Side-chain replacements in a nanobody designed against a DUF6894 domain-containing protein

Target sequence: MPRYHFHFREGGRTTKDLEGTELADEEEAVREAMFAAKEMIAHALLRGEPVPRGAEFDVTDSEGRHLYSFQFSFAADYSIAVL

Starting nanobody sequence: QVQLVESGGGLVQTGGSLRLSCAASGRTDSIYVMGWFRQAPGKEREFVSSIVLSDGSLFYANSVKGRFTISRDNAKNTVYLQMNSLKAEDTAVYYCAAGVDRYSSPISPSDMDYWGQGTQVTVSS

The site on the target comprised a helical surface, including Glu27, Val30, Arg31, Met34 and Lys38, and a neighbouring strand running from Leu67 to Phe72. All replacements were made in the nanobody, and both chains are numbered sequentially, without an antibody numbering scheme. Every structure and every effect on binding described here was computed rather than measured.

The first mutant, G56R/S57D/L58V/Y103T, changed three residues in CDR2 and one in CDR3. The starting design had no reliable pose, so the old residues had no assignable contacts. The replacements boosted predicted binding and were carried forward. Val58 lay against target Gln71, sharing a backbone hydrogen bond with it, and Asp57 rested on target Phe70, while Arg56 and Thr103 only grazed the surface. Pairing with the target strand probably helped fix the pose, although no replacement could be credited alone.

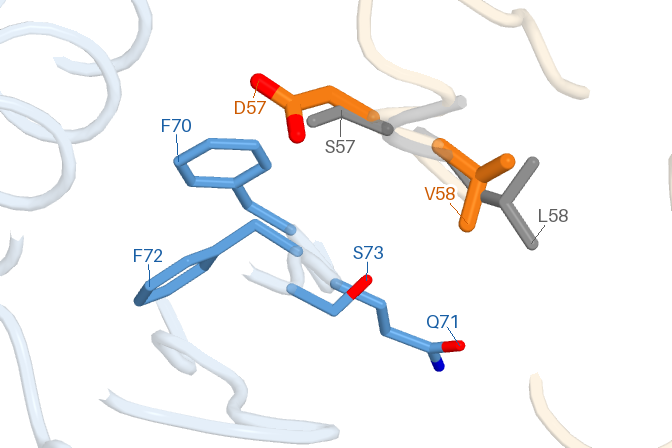
L58V and S57D near target Phe70 to Ser73, with old side chains in gray, new ones in orange and target residues in blue. The close-ups each come from a single predicted structure, whose polar contacts are dashed; some don't hold up in repeat predictions, and the text doesn't count them.

In R56G/R102K, Arg56 had brushed target Gln71, Ser73 and Ala75, whereas Arg102 had no lasting contact. The predicted affinity was lower. Gly56 no longer reached Gln71, and Asp57 gained a hydrogen bond to the target's Ser73 backbone. Glycine may have loosened CDR2, but these small contact changes did not explain the decline.

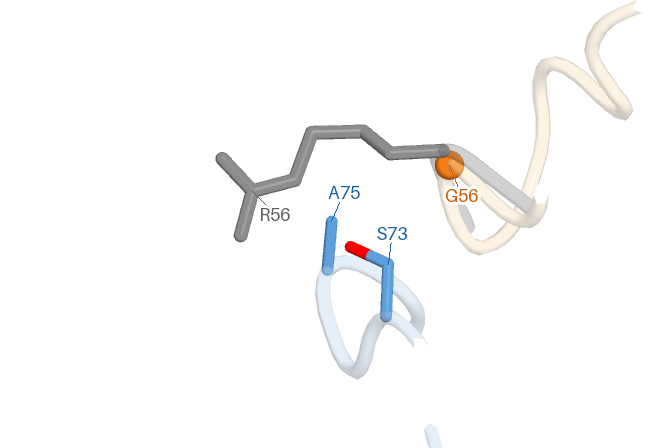
R56G near target Ser73 and Ala75.

Y32G/S105A/I107L altered CDR1 and CDR3. Tyr32 had skimmed target Met34, Ser105 had lain against target Glu27, and Ile107 had nestled among target Glu26, Glu27, Val30 and Tyr68. This mutant was predicted to engage the target far less strongly than the best design so far, and it had no reliable pose. The altered branching at 107, the lost hydroxyl at 105 or the missing ring at 32 could each have contributed.

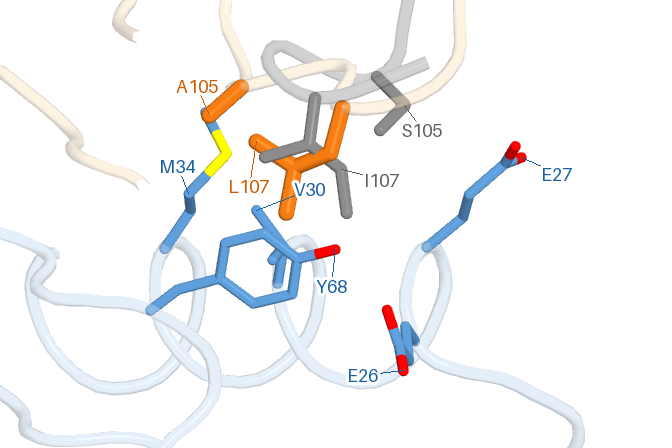
I107L and S105A, overlaid on the earlier pose, near target Glu26, Glu27, Val30 and Tyr68.

Y32V/S105P/P106M/S108T revisited positions 32 and 105. It also replaced Pro106, which covered target Val30 and Met34, and Ser108, which hydrogen-bonded to target Glu27. The mutant was expected to underperform the best design so far by a wide margin. It could not be placed with confidence, perhaps because moving a proline reshaped the stretch of CDR3 facing the helix.

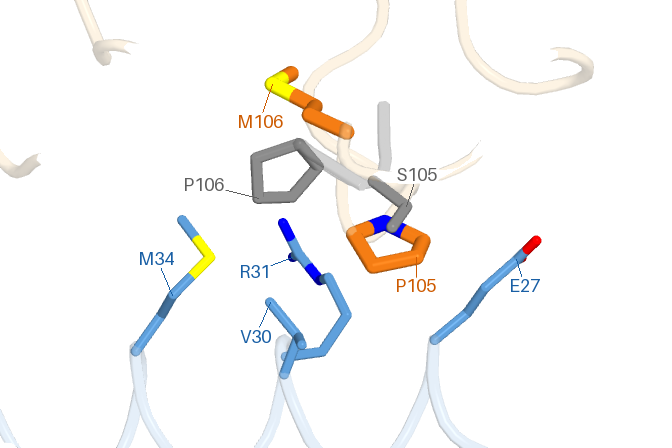
S105P and P106M, overlaid on the earlier pose, near target Glu27, Val30, Arg31 and Met34.

In D55E/F59W, Asp55 had lightly touched target Lys38 and Ser73, and Phe59 had sat on target Val30, Met34 and Phe70. Modelled binding was about as strong as before, and the mutant was not kept. Glu55 remained peripheral, while Trp59 also reached target Tyr68. The hydrophobic patch seemed to accommodate a larger ring without rewarding it.

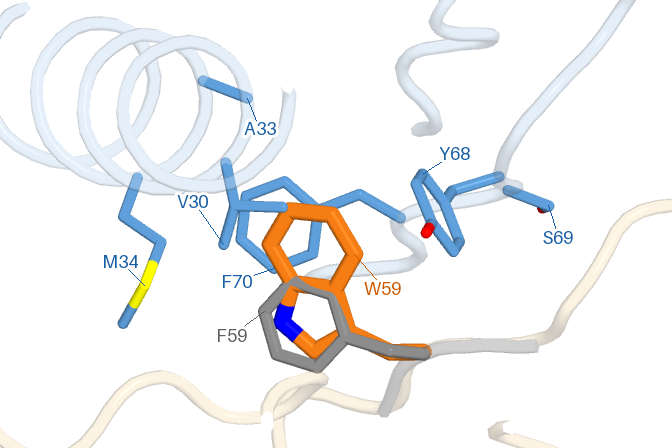
F59W near target Val30, Met34, Tyr68 and Phe70.

Y32N/D57V/T103Y/S108N replaced Asp57 on target Phe70 and Ser108 on target Glu27, along with the lightly engaged Tyr32 and Thr103. These changes sharply reduced predicted binding, and no dependable pose remained. With all three CDRs altered, the cause could not be located.

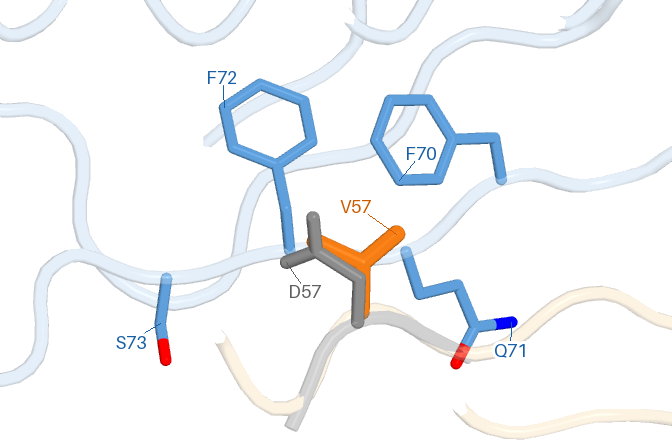
D57V, overlaid on the earlier pose, near target Phe70 to Ser73.

R56D/V58N/F59Y concerned the CDR2 segment beside the target strand, where Arg56 made glancing contact, Val58 paired with target Gln71 and Phe59 covered the hydrophobic patch. The computed affinity was much lower, and the pose became uncertain. Asparagine favours strand geometry less than valine does, and tyrosine may have buried an unpaired hydroxyl. The charge reversal at 56 could also have mattered.

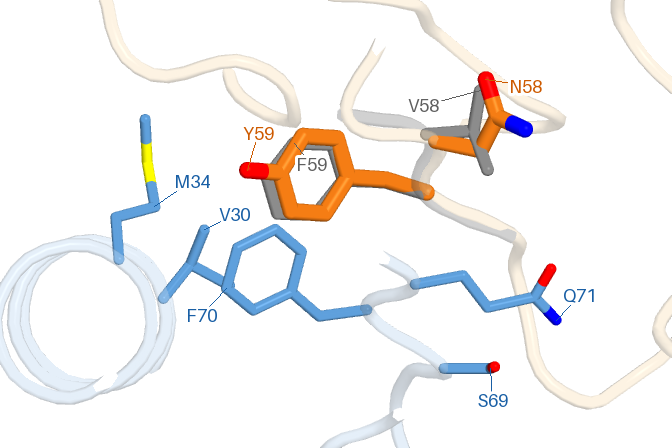
F59Y and V58N, overlaid on the earlier pose, near target Val30, Met34, Phe70 and Gln71.

Y32F/S105T removed a hydroxyl from the ring near target Met34 and added a methyl group to the serine on target Glu27. The mutant was predicted to engage the target more strongly and became the best design so far. Phe32 still only skimmed Met34, but Thr105 extended to target Val30 and hydrogen-bonded to target Arg31. These contacts may have helped, although the two replacements were not separated.

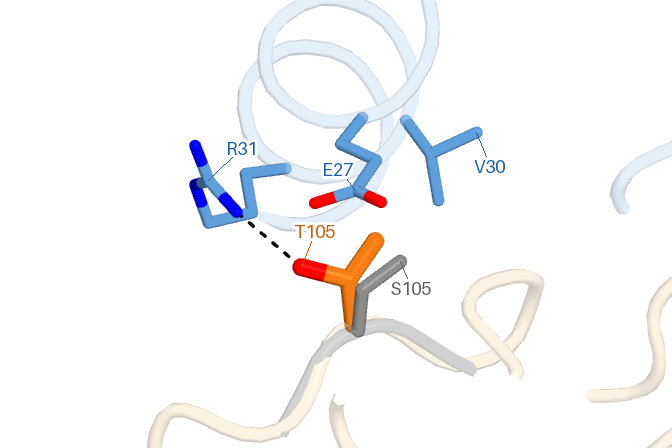
S105T near target Glu27, Val30 and Arg31.

V33A/T105S shortened Val33, which had no persistent target contact, and reversed the threonine that touched target Glu27, Val30 and Arg31. In the model it fell far short of the best design so far and lacked a reliable pose. Serine at 105 had supported a pose earlier, so suspicion fell partly on Val33, which may have braced the nanobody's own loops.

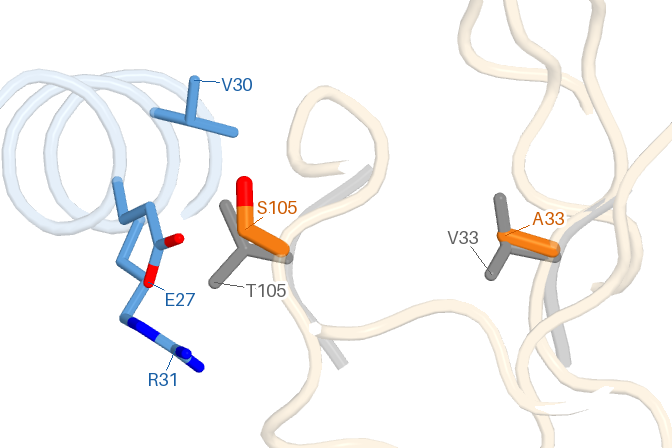
T105S and V33A, with target Glu27, Val30 and Arg31.

F59V/G99L/T105S combined the same reversal with replacements of Phe59, on the target's hydrophobic patch, and Gly99, which made no regular contact. Its predicted binding was far weaker, with no trustworthy pose. Leucine may have crowded the base of CDR3, or the smaller residues at 59 and 105 may have left too little packing.

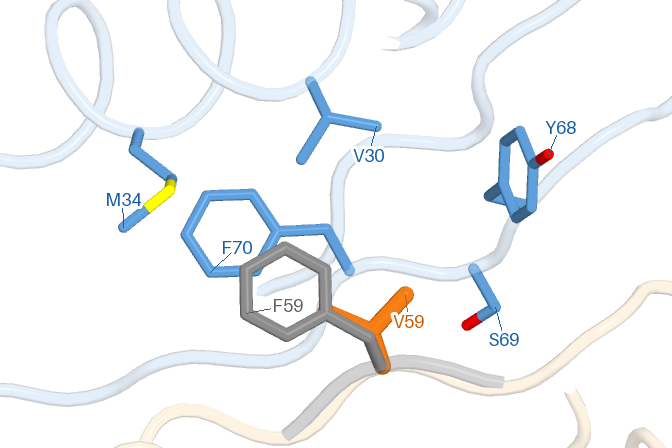
F59V, overlaid on the earlier pose, near target Val30, Met34, Tyr68 and Phe70.

T105S/D111K paired the reversal at 105 with a change to Asp111, which lay close to the like charge of target Glu27. Together they greatly reduced predicted binding, although a pose survived. Lys111 lay against Glu27, and Ser105 lacked the threonine's contacts with target Val30 and Arg31. Relieving one repulsion may have introduced another, since the positive Arg31 was also nearby.

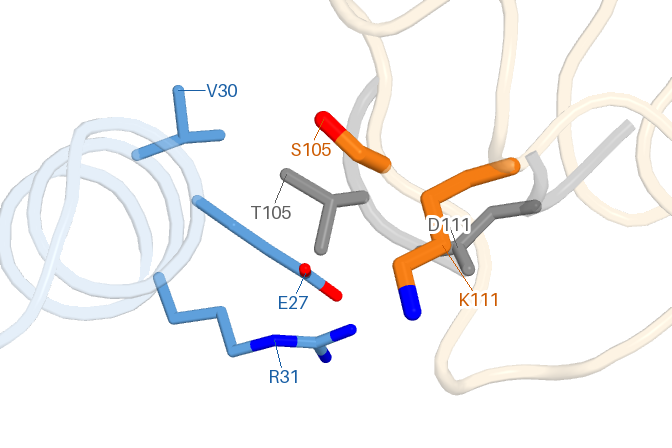
T105S and D111K near target Glu27, Val30 and Arg31.

V52I/F59V/T105S enlarged Val52, which only just reached target Met34, while shrinking Phe59 on the hydrophobic patch and Thr105 on the helix. The predicted affinity was higher, and this became the best design so far. Ile52 now pressed on Met34, while Val59 left that residue and contacted target Val30, Tyr68 and Phe70. Ser105 and Thr103 formed hydrogen bonds with target Glu27 and Arg31, respectively. Since F59V/T105S had fared badly alongside G99L, the difference lay in gaining Ile52, keeping Gly99, or both. Isoleucine plausibly took over packing that the phenylalanine had supplied.

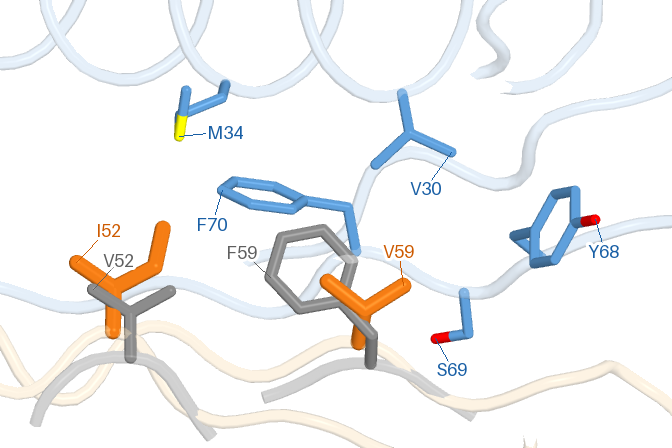
F59V and V52I near target Val30, Met34, Tyr68 and Phe70.

L53V/S54T changed two CDR2 residues with no sustained target contact. The mutant was predicted to engage the target less strongly than the best design so far. Neither new residue made lasting contact, but nearby Asp57 lost its packing on target Phe72 and gained a hydrogen bond to the target's Ser73 backbone. Adjacent beta-branched side chains may have distorted the turn.

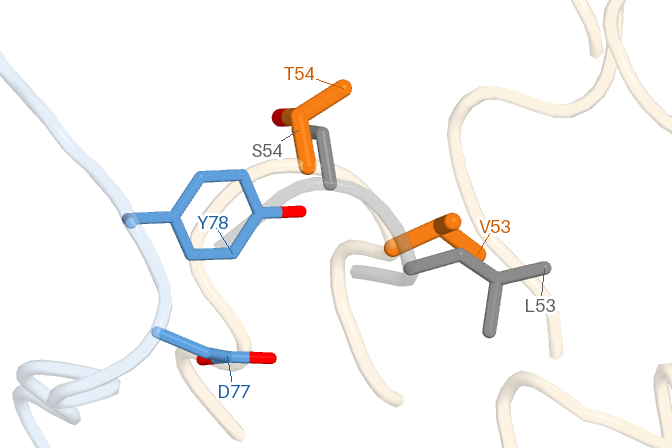
S54T and L53V, with target Asp77 and Tyr78.

G99L/D111K replaced the noncontacting Gly99 and also Asp111, which by now formed a salt bridge with target Arg31. The mutant was expected to trail the best design so far by a long way, and no reliable pose emerged. Lysine could not have kept that salt bridge. Each replacement had also appeared in an earlier steep decline, so either might have been responsible.

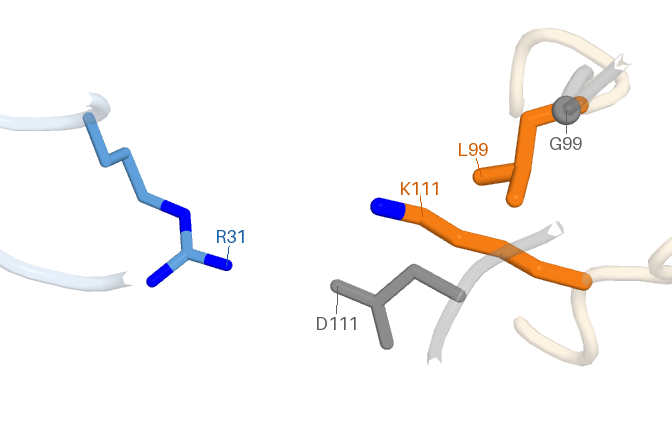
D111K and G99L, overlaid on the earlier pose, with target Arg31.

In R56K/V59T/S105V/P109L, Val59 had occupied the hydrophobic patch and Ser105 had hydrogen-bonded to the backbone of target Glu27. Pro109 had grazed Glu27, and Arg56 no longer made steady contact. Modelled binding was far weaker, and the placement was uncertain. Adding a hydroxyl at a nonpolar site while removing one from a polar site offered a likely, though unproven, explanation.

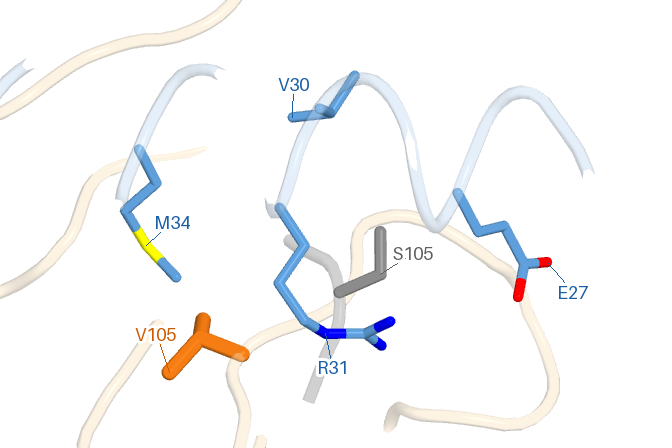
S105V, overlaid on the earlier pose, near target Glu27, Val30, Arg31 and Met34.

S54N/D55L/D57I changed the noncontacting Ser54 and two aspartates that by now both hydrogen-bonded to target Tyr78. Asp55 also formed a salt bridge with target Lys38, and Asp57 lay on target Phe70 and Phe72. The replacements cut predicted binding severely. Leu55 rested on Lys38 and Ile57 on target Ile41 and Phe70, while Val59 lost target Val30 and Tyr68. Hydrophobic contact apparently could not substitute for the polar network.

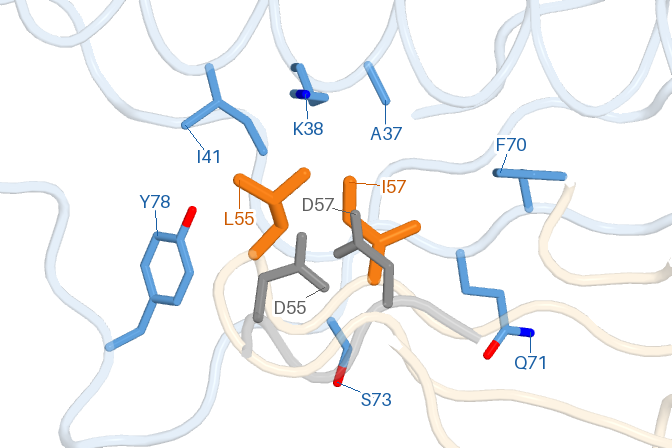
D57I and D55L near target Lys38, Ile41, Phe70 and Tyr78.

D29S/V33A altered two CDR1 residues, neither in steady contact with the target. The computed affinity was lower. The new residues were equally uninvolved, so contacts gave no explanation. This second decline involving V33A was consistent with a supporting role for the valine.

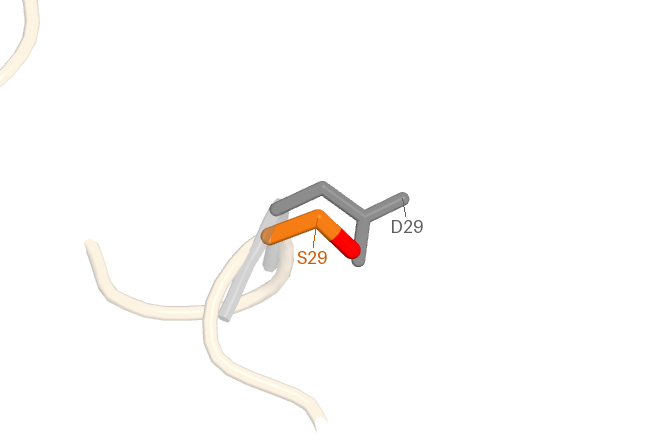
D29S, with no target residue close enough to be drawn.

F32Y/D57Y/S104A replaced Phe32, now seated on target Met34, Asp57, which hydrogen-bonded to target Tyr78, and Ser104, which skimmed target Arg31 and Met34. The mutant was predicted to engage the target less strongly than the best design so far. Tyr57 spread across target Met34, Lys38, Ile41, Phe70 and Phe72, but the bond to Tyr78 vanished and Tyr32 only brushed Met34. Val59 and Ser105 also lost contacts with the helix, suggesting that the bulky ring displaced the nanobody.

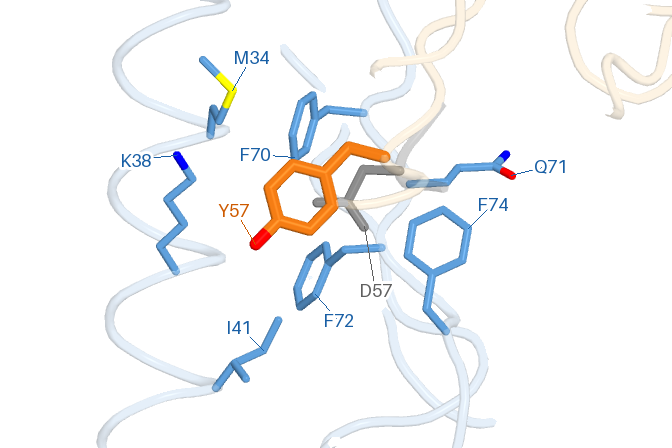
D57Y near target Met34, Lys38, Ile41, Phe70 and Phe72.

The best design overall was therefore the V52I/F59V/T105S mutant, which differed from the start by Y32F/V52I/G56R/S57D/L58V/F59V/Y103T. It had a confidently modelled interface and far stronger predicted binding than the starting nanobody.

Final nanobody sequence: QVQLVESGGGLVQTGGSLRLSCAASGRTDSIFVMGWFRQAPGKEREFVSSIILSDRDVVYANSVKGRFTISRDNAKNTVYLQMNSLKAEDTAVYYCAAGVDRTSSPISPSDMDYWGQGTQVTVSS

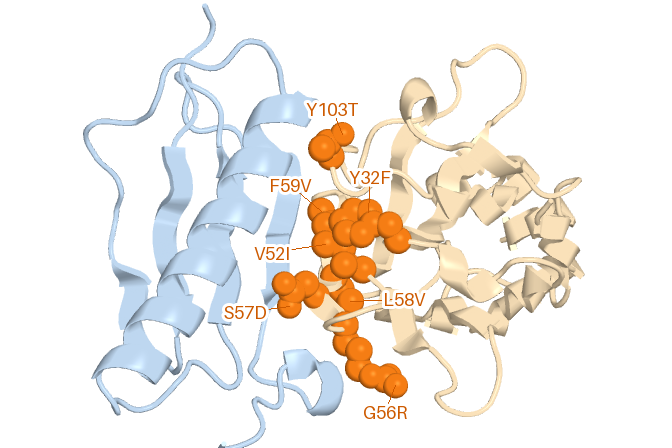
The final complex, with the target in pale blue, the nanobody in pale orange and side chains that differ from the start as orange spheres.

The predictions favoured a binder that paired with the target strand and covered the adjoining helix. Nanobody Val58, Tyr60 and Asn62 made backbone hydrogen bonds with target Gln71, Ser69 and Leu67, respectively, and framework Lys65 formed a salt bridge with target Glu56. The target's Val30, Met34, Tyr68 and Phe70 called for nonpolar side chains, supplied by Phe32, Phe47, Ile52, Val59, Pro106 and Ile107. Fit appeared to matter more than size, since the mutant with tryptophan at 59 gained nothing.

Around this core, the predictions favoured aspartates at 55 and 57 for target Lys38 and Tyr78, small hydroxyl-bearing residues at 105 and 108 for target Glu27, and Thr103 and Asp111 for target Arg31. They argued against hydrophobic or aromatic replacements for the CDR2 aspartates, hydroxyl groups at 59, lysine at 111 and remodelling of residues 106 to 109. Even Val33, Leu53, Ser54 and Gly99, which made no steady contact, seemed best left alone. Because every mutant combined several replacements, each of these preferences remained an inference.